A binder for this site on a bacterial DUF4031 domain-containing protein had to reconcile two kinds of chemistry. The tryptophans of the strands and a neighbouring hydrophobic helix offered nonpolar surface to bury, but among them lay charged side chains and backbone groups that are costly to cover without a polar partner. The starting binder was a 116-residue nanobody, and both chains are numbered sequentially. All structures and effects on binding were computed by a structure prediction model, and none was measured.

Target sequence: MAVYVDAAIWKWAGHLWCHLLADNTDELHRFAAELGIKRSSYQGPPKTSAPHYDITGFERDRAVRLGAIECSREQIVAIFRRVRVPNGKSKR

Starting nanobody: EVQLVESGGGLVQPGRSLTLSCAASGFTLDGKGVGWYRQAPGKQRELVAAIFHGYIDYADSVKGRFTISRDNAKNSIYLQMNSLRPEDTALYYCAALDSVPLTVYWGQGTQVTVSS

In silico complex, binder last:
Amino acid sequence: MAVYVDAAIWKWAGHLWCHLLADNTDELHRFAAELGIKRSSYQGPPKTSAPHYDITGFERDRAVRLGAIECSREQIVAIFRRVRVPNGKSKR
Amino acid sequence: EVQLVESGGGLVQPGRSLTLSCAASGFTLDGKGVGWYRQAPGKQRELVAAIFHGYIDYADSVKGRFTISRDNAKNSIYLQMNSLRPEDTALYYCAALDSVPLTVYWGQGTQVTVSS
């Protein structure tokens, strides 16, 4: 089981942000709890199809120290596609 | 289609208050970044206030006078503007951020004019 982060390069509300993902949702929530990230920062079905947390660059640094794998943009996109929960039929 | 529609702008006297509203459609604001930006004539668009996941940021020029808020049940965001000054005169834009995929949506703007 692994947890992943991408680069913290987009800015909003005074912070740089990135994504926190994991191979499964239980691991994702457990890792986020260890970071001190509130469950309210979770984004997943039905609001979005891919379970993840949005985390700040500071939280990212902590995540890496706790064992999160740093991913390139291409790697993170592939992980998003892999963990995306089908919400019934395709949106097409 | 995604739409952000601002309302509540107008002409007000210095020292007065005004509340801006922004209603989103085709897009659920819950969990998204939200914000207000403004653009005065001859100037670049600048941040006024923004929220994302419990973090709130204000431009230094509006701290203590303006308050951003959101109502996820109404799919709306608000800007309470108190103690208005002539330099607050601008076109105010609502903005929303979706982080997957990374996209910023903008409203059309609502004019706020602070003048005697």
């Amino acid at each position: 089981m692994a947890v992943y982060v991408d680069a913290a390069i987009w800015k909003w509300a005074g912070h740089l942000w990135c994504h926190l993902l994991a191979d499964n949702t239980d691991e994702l929530h457990r890792f986020a709890a260890e970071l001190g990230i509130k469950r309210s920062s979770y984004q997943g079905p039905p609001k979005t199809s891919a379970p993840h947390y949005d985390i700040t660059g500071f939280e990212r640094d902590r995540a890496v120290r706790l064992g999160a794998i740093e991913c390139s943009r291409e790697q993170i996109v592939a992980i998003f596609r892999r963990v995306r929960v089908p919400n019934g039929k395709s949106k097409r | 289609e995604v739409q952000l529609v601002e309302s509540g702008g107008g002409l007000v006297q210095p020292g007065r208050s005004l509340t801006l509203s922004c209603a989103a459609s085709g897009f659920t604001l819950d969990g998204k970044g939200v914000g207000w930006y403004r653009q005065a004539p001859g100037k670049q668009r600048e941040l006024v206030a923004a929220i994302f996941h419990g973090y709130i940021d204000y431009a230094d020029s509006v701290k203590g006078r303006f308050t951003i808020s959101r109502d996820n049940a109404k799919n709306s965001i608000y800007l309470q503007m108190n103690s208005l000054r002539p330099e607050d005169t601008a076109l105010y834009y609502c903005a929303a951020l979706d982080s997957v995929p990374l996209t910023v949506y903008w409203g059309q703007g609502t004019q706020v004019t602070v003048s005697s």

In the first variant, Leu102→Tyr raised predicted binding. Leucine at this CDR3 position had touched only target Trp10, whereas tyrosine also reached Trp17, Cys18, His19 and Asp54, hydrogen bonding to Asp54 and the Cys18 backbone. A ring with a polar tip probably suited this mixed surface well enough to outweigh losses elsewhere, including the bond from binder Tyr55 to target Glu59. The variant became the running best.

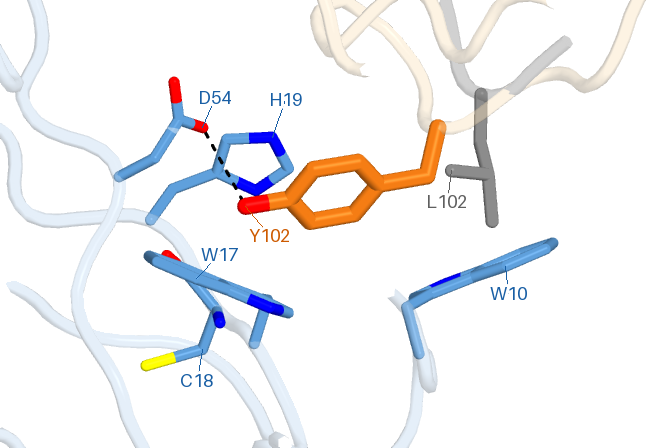
Leu102→Tyr, with the old side chain in gray, the new one in orange, and target Trp10, Trp17, Cys18, His19 and Asp54 in blue. In every panel, a dashed line is a polar contact in that particular model; the text counts only contacts that most of the models share.

According to the structural model, Ser99→Gly increased binding to the target. This CDR3 residue gave up a hydrogen bond to target His52 but kept its backbone bond to His19. Binder Val100 now rested against target His19 and Ile76, and binder Lys32 bonded to target Gln43. Glycine may have let the loop settle more closely, and it was retained.

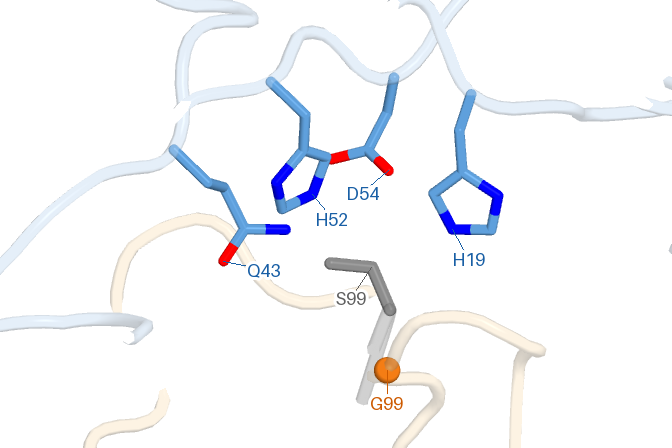
Ser99→Gly beside target His19, Gln43, His52 and Asp54.

Relative to the running best, Pro101→His greatly weakened the predicted association. Proline had lain against target Val77, while histidine found no stable partner, and the contacts just gained by binder Val100 and Lys32 disappeared. The rigid proline may have helped shape the tip of CDR3, and it stayed.

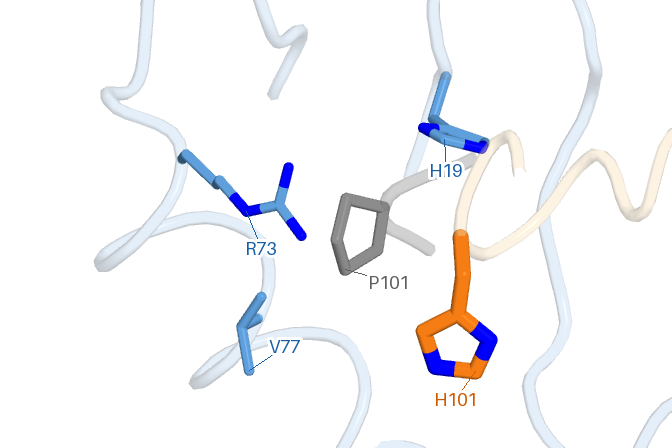
Pro101→His near target His19, Arg73 and Val77.

Modelled next was Thr28→Trp/Gly54→Asp/Pro101→His, which appeared to leave binding about the same. Histidine again lacked a partner, but two previously idle positions became engaged: Trp28 in CDR1 lay against target Lys47, and Asp54 in CDR2 formed a salt bridge with target Lys38. These additions plausibly offset the histidine, although their shares could not be separated. The running best was unchanged.

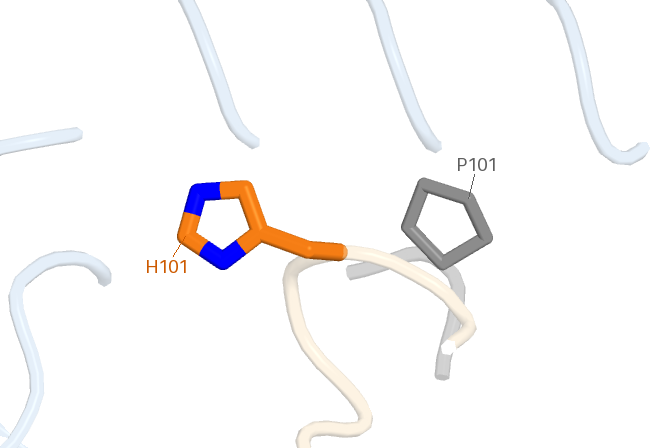
Pro101→His, with the old binder laid onto the new pose and no target residue close enough to be drawn.

The combination Thr28→Trp/Gly31→Asn/His53→Asn raised predicted binding. Trp28 again met target Lys47. Asn31 in CDR1 kept the backbone bond to target Gln43, added packing against Ser41 and Gln43, and hydrogen bonded to the backbones of Ser40 and Tyr42. In CDR2, Asn53 exchanged the broader contacts of histidine with target Trp17, Ser40, Ser41 and Asp54 for a bond to the Asp54 backbone. No single mutation could be credited, and all three were carried forward.

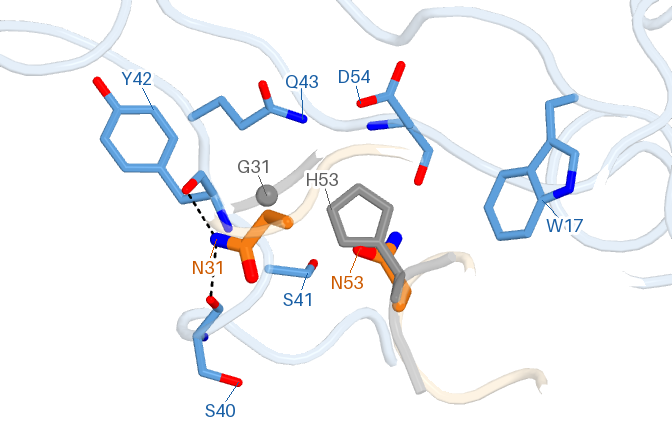
His53→Asn and Gly31→Asn with target Trp17, Ser40, Ser41, Tyr42, Gln43 and Asp54.

According to the model, Trp28→Tyr/Gly33→Val/Ala95→Val sharply decreased binding. The nanobody could not be placed reliably, so its new contacts were unknown. Binder Gly33 and Ala95 had both bordered target Trp12, and branched side chains may have crowded that ring, though the change beside target Lys47 could also have mattered. The variant was discarded.

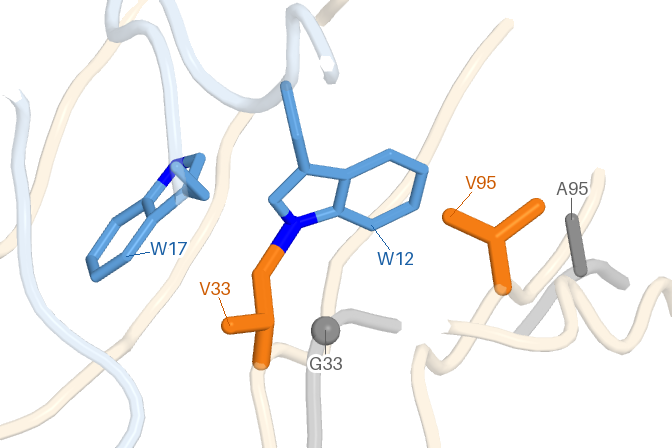
Gly33→Val and Ala95→Val with target Trp12 and Trp17.

Compared with the running best, Asn31→Leu weakened the computed association. Leucine preserved the packing against target Ser41 and Gln43 and the backbone bond to Gln43, but lost the bonds to Ser40 and Tyr42. Because the two side chains are similar in size, this pointed to the amide as the useful feature, and asparagine was kept.

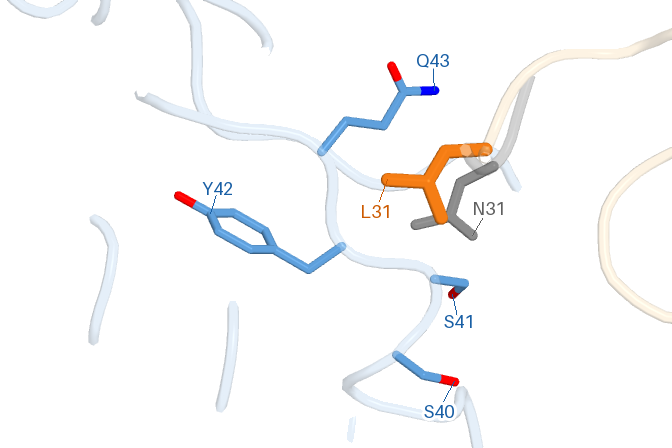
Asn31→Leu beside target Ser40, Ser41, Tyr42 and Gln43.

When Phe52→Leu/Val100→Leu/Tyr102→Leu was modelled, it appeared to impair binding. Leu52 in CDR2 retained the partners of phenylalanine and added target Trp10, while Leu100 lost target Val77. Leu102 withdrew to Trp10 alone, and the bond from binder Gly99 to target His19 vanished. Given the first variant, removing the tyrosine probably explained part of the decline. None was adopted.

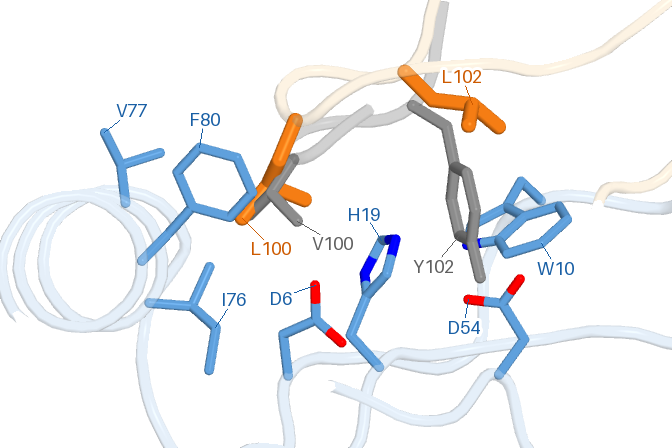
Val100→Leu and Tyr102→Leu among target Trp10, His19, Asp54, Ile76, Val77 and Phe80.

On its own, Val100→Asn lowered predicted binding. Valine had fitted against target His19, Ile76, Val77 and Phe80, of which asparagine kept only Phe80. An amide was presumably a poor match for this largely nonpolar patch, where it would shed water without gaining hydrogen bonds. Valine remained.

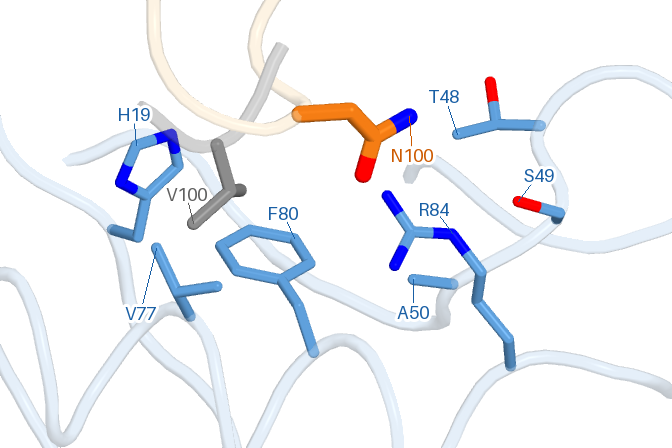
Val100→Asn with nearby target residues including His19, Val77 and Phe80.

In the structural model, Ile51→Met left binding essentially unaffected. Isoleucine in CDR2 had bonded to target Trp12 through its backbone, whereas methionine only grazed Trp12 and Ala13. Neither side chain seemed to contribute much directly, and the mutation was not kept.

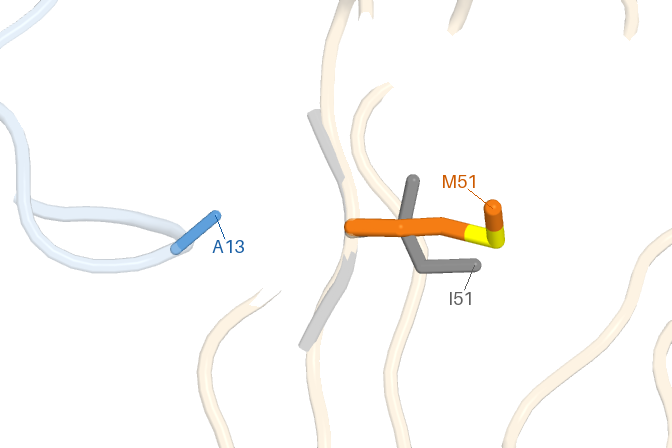
Ile51→Met beside target Ala13.

Relative to the running best, Leu97→Lys/Val100→Tyr/Tyr102→His greatly weakened the predicted association. Lys97 still touched target Trp10 and Trp12 but brought a charge to that surface, and Tyr100 lost target Ile76. His102 reached only target Trp10 and His19, forfeiting the bonds to Cys18 and Asp54. Any of these CDR3 changes could have contributed, and all were dropped.

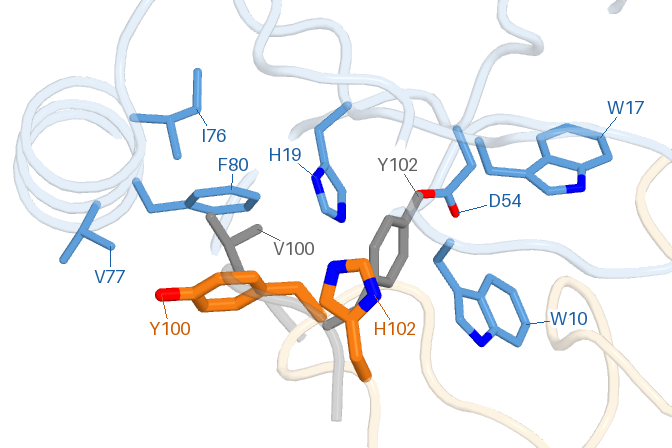
Tyr102→His and Val100→Tyr among target Trp10, Trp17, His19, Asp54, Ile76, Val77 and Phe80.

The next mutation modelled, Tyr55→Phe, appeared to leave binding much as it was. Both rings lay against target His15, Trp17 and Thr56, suggesting that the hydroxyl at this CDR2 position was dispensable. The running best kept its tyrosine.

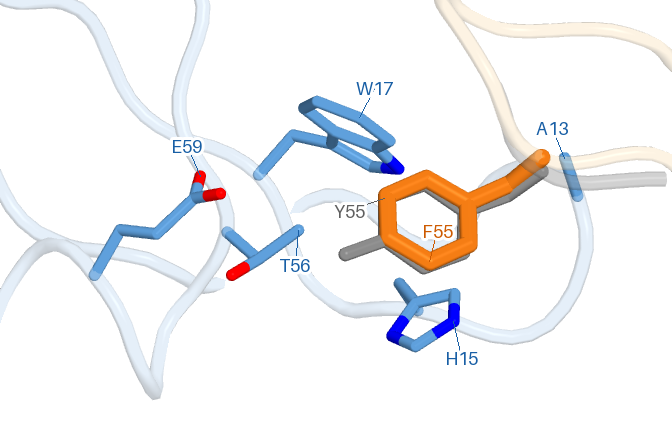
Tyr55→Phe with target Ala13, His15, Trp17, Thr56 and Glu59.

At the base of CDR3, Ala95→Ile lowered predicted binding substantially. Isoleucine still contacted target Trp12, and some contacts appeared elsewhere, but binder Val100 lost target His19, Ile76 and Val77. The added bulk may have shifted the loop away from the helix, so that the cost arose at a distance. Alanine was retained.

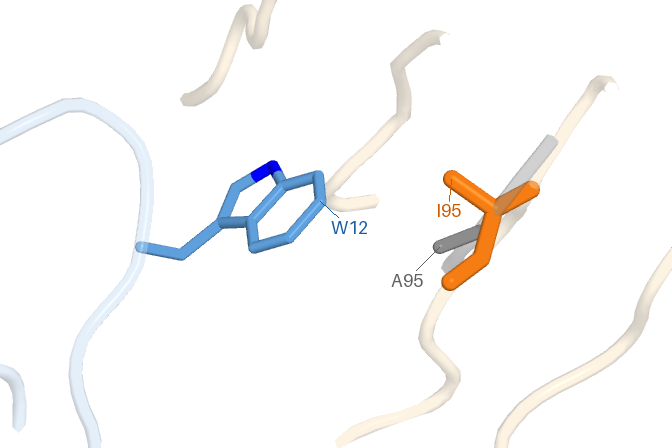
Ala95→Ile beside target Trp12.

According to the model, Lys32→Tyr/Phe52→Met/Val104→Thr strongly decreased binding. Tyr32 lost the bond that lysine had made to target Gln43 and merely brushed Lys91. Met52 and Thr104 kept their predecessors' partners, including target Trp12, although one lacked a ring and the other was more polar. The contacts did not clearly explain so large a decline, and the variant was set aside.

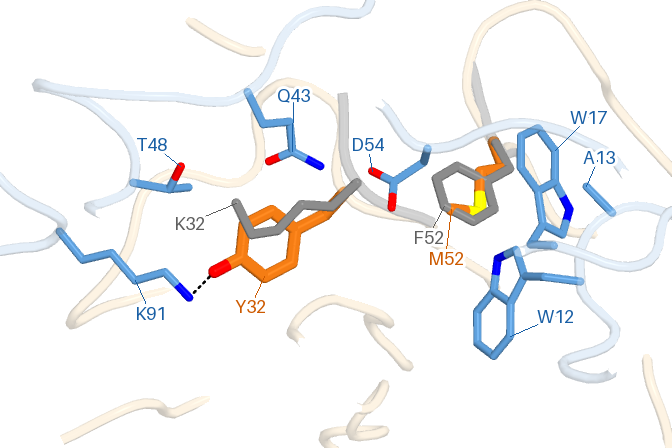
Phe52→Met and Lys32→Tyr with target residues including Trp12, Trp17, Gln43, Asp54 and Lys91.

Against the running best, Ala50→Met/Ile51→Leu/Asp57→Ser severely weakened the computed association, leaving no dependable binding geometry. These CDR2 residues had lined the target segment from Trp12 to Gly14. Methionine may have been too long for the space that alanine occupied, but its effect was not isolated. None was carried forward.

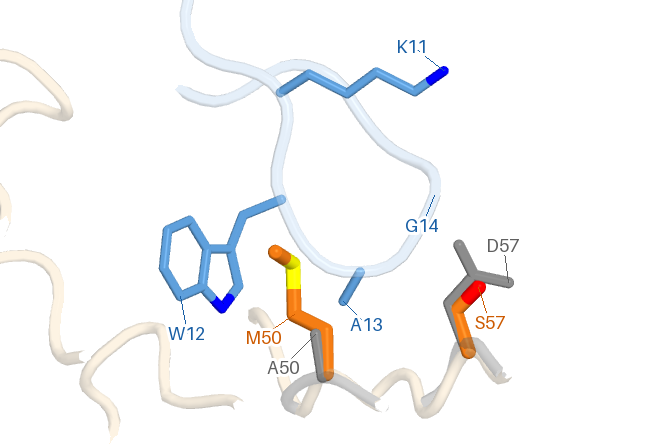
Ala50→Met and Asp57→Ser, with the variant laid onto the earlier design's pose, beside target Lys11, Trp12, Ala13 and Gly14.

Modelling of Gly33→Lys/Tyr55→Arg/Val100→Thr indicated greatly impaired binding, again with an uncertain placement. The mutations put a long, charged residue where glycine had adjoined target Trp12, removed the ring lying against His15 and Trp17, and added a hydroxyl at the position facing the hydrophobic helix. Each was a plausible liability, and the variant was rejected.

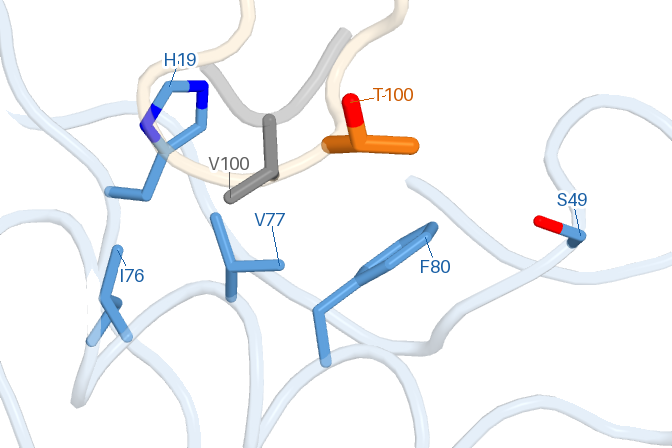
Val100→Thr with target His19, Ser49, Ile76, Val77 and Phe80.

The best design overall was therefore the fifth variant, which carried Thr28→Trp/Gly31→Asn/His53→Asn/Ser99→Gly/Leu102→Tyr. It had a confidently modelled interface and was predicted to bind far better than the starting nanobody.

Final sequence: EVQLVESGGGLVQPGRSLTLSCAASGFWLDNKGVGWYRQAPGKQRELVAAIFNGYIDYADSVKGRFTISRDNAKNSIYLQMNSLRPEDTALYYCAALDGVPYTVYWGQGTQVTVSS

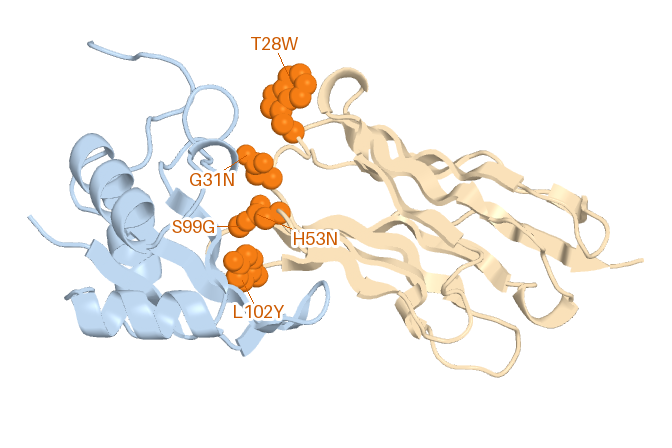
The final complex, with the target in pale blue, the binder in pale orange and the side chains that differ from the start as orange spheres.

Taken together, the predictions favored a CDR3 with tyrosine at 102 to pack among the target's aromatic residues while bonding to Cys18 and Asp54, glycine at 99, a compact hydrophobic residue at 100 against the helix, and proline at 101. In CDR1 they favored an amide at 31 to pair with the target backbone, while binder Trp28 and the CDR2 residue Asn53 were supported only in combination. Either aromatic ring tested served at binder position 55. Around target Trp12, the preferred design kept small residues at 33, 50 and 95 and hydrophobic ones at 52, 97 and 104, although only 95 was tested alone. The changes most clearly disfavored were added bulk at 95, an amide at 100, uncompensated histidine at 101, and loss of the hydrogen-bonding side chains at 31 and 102.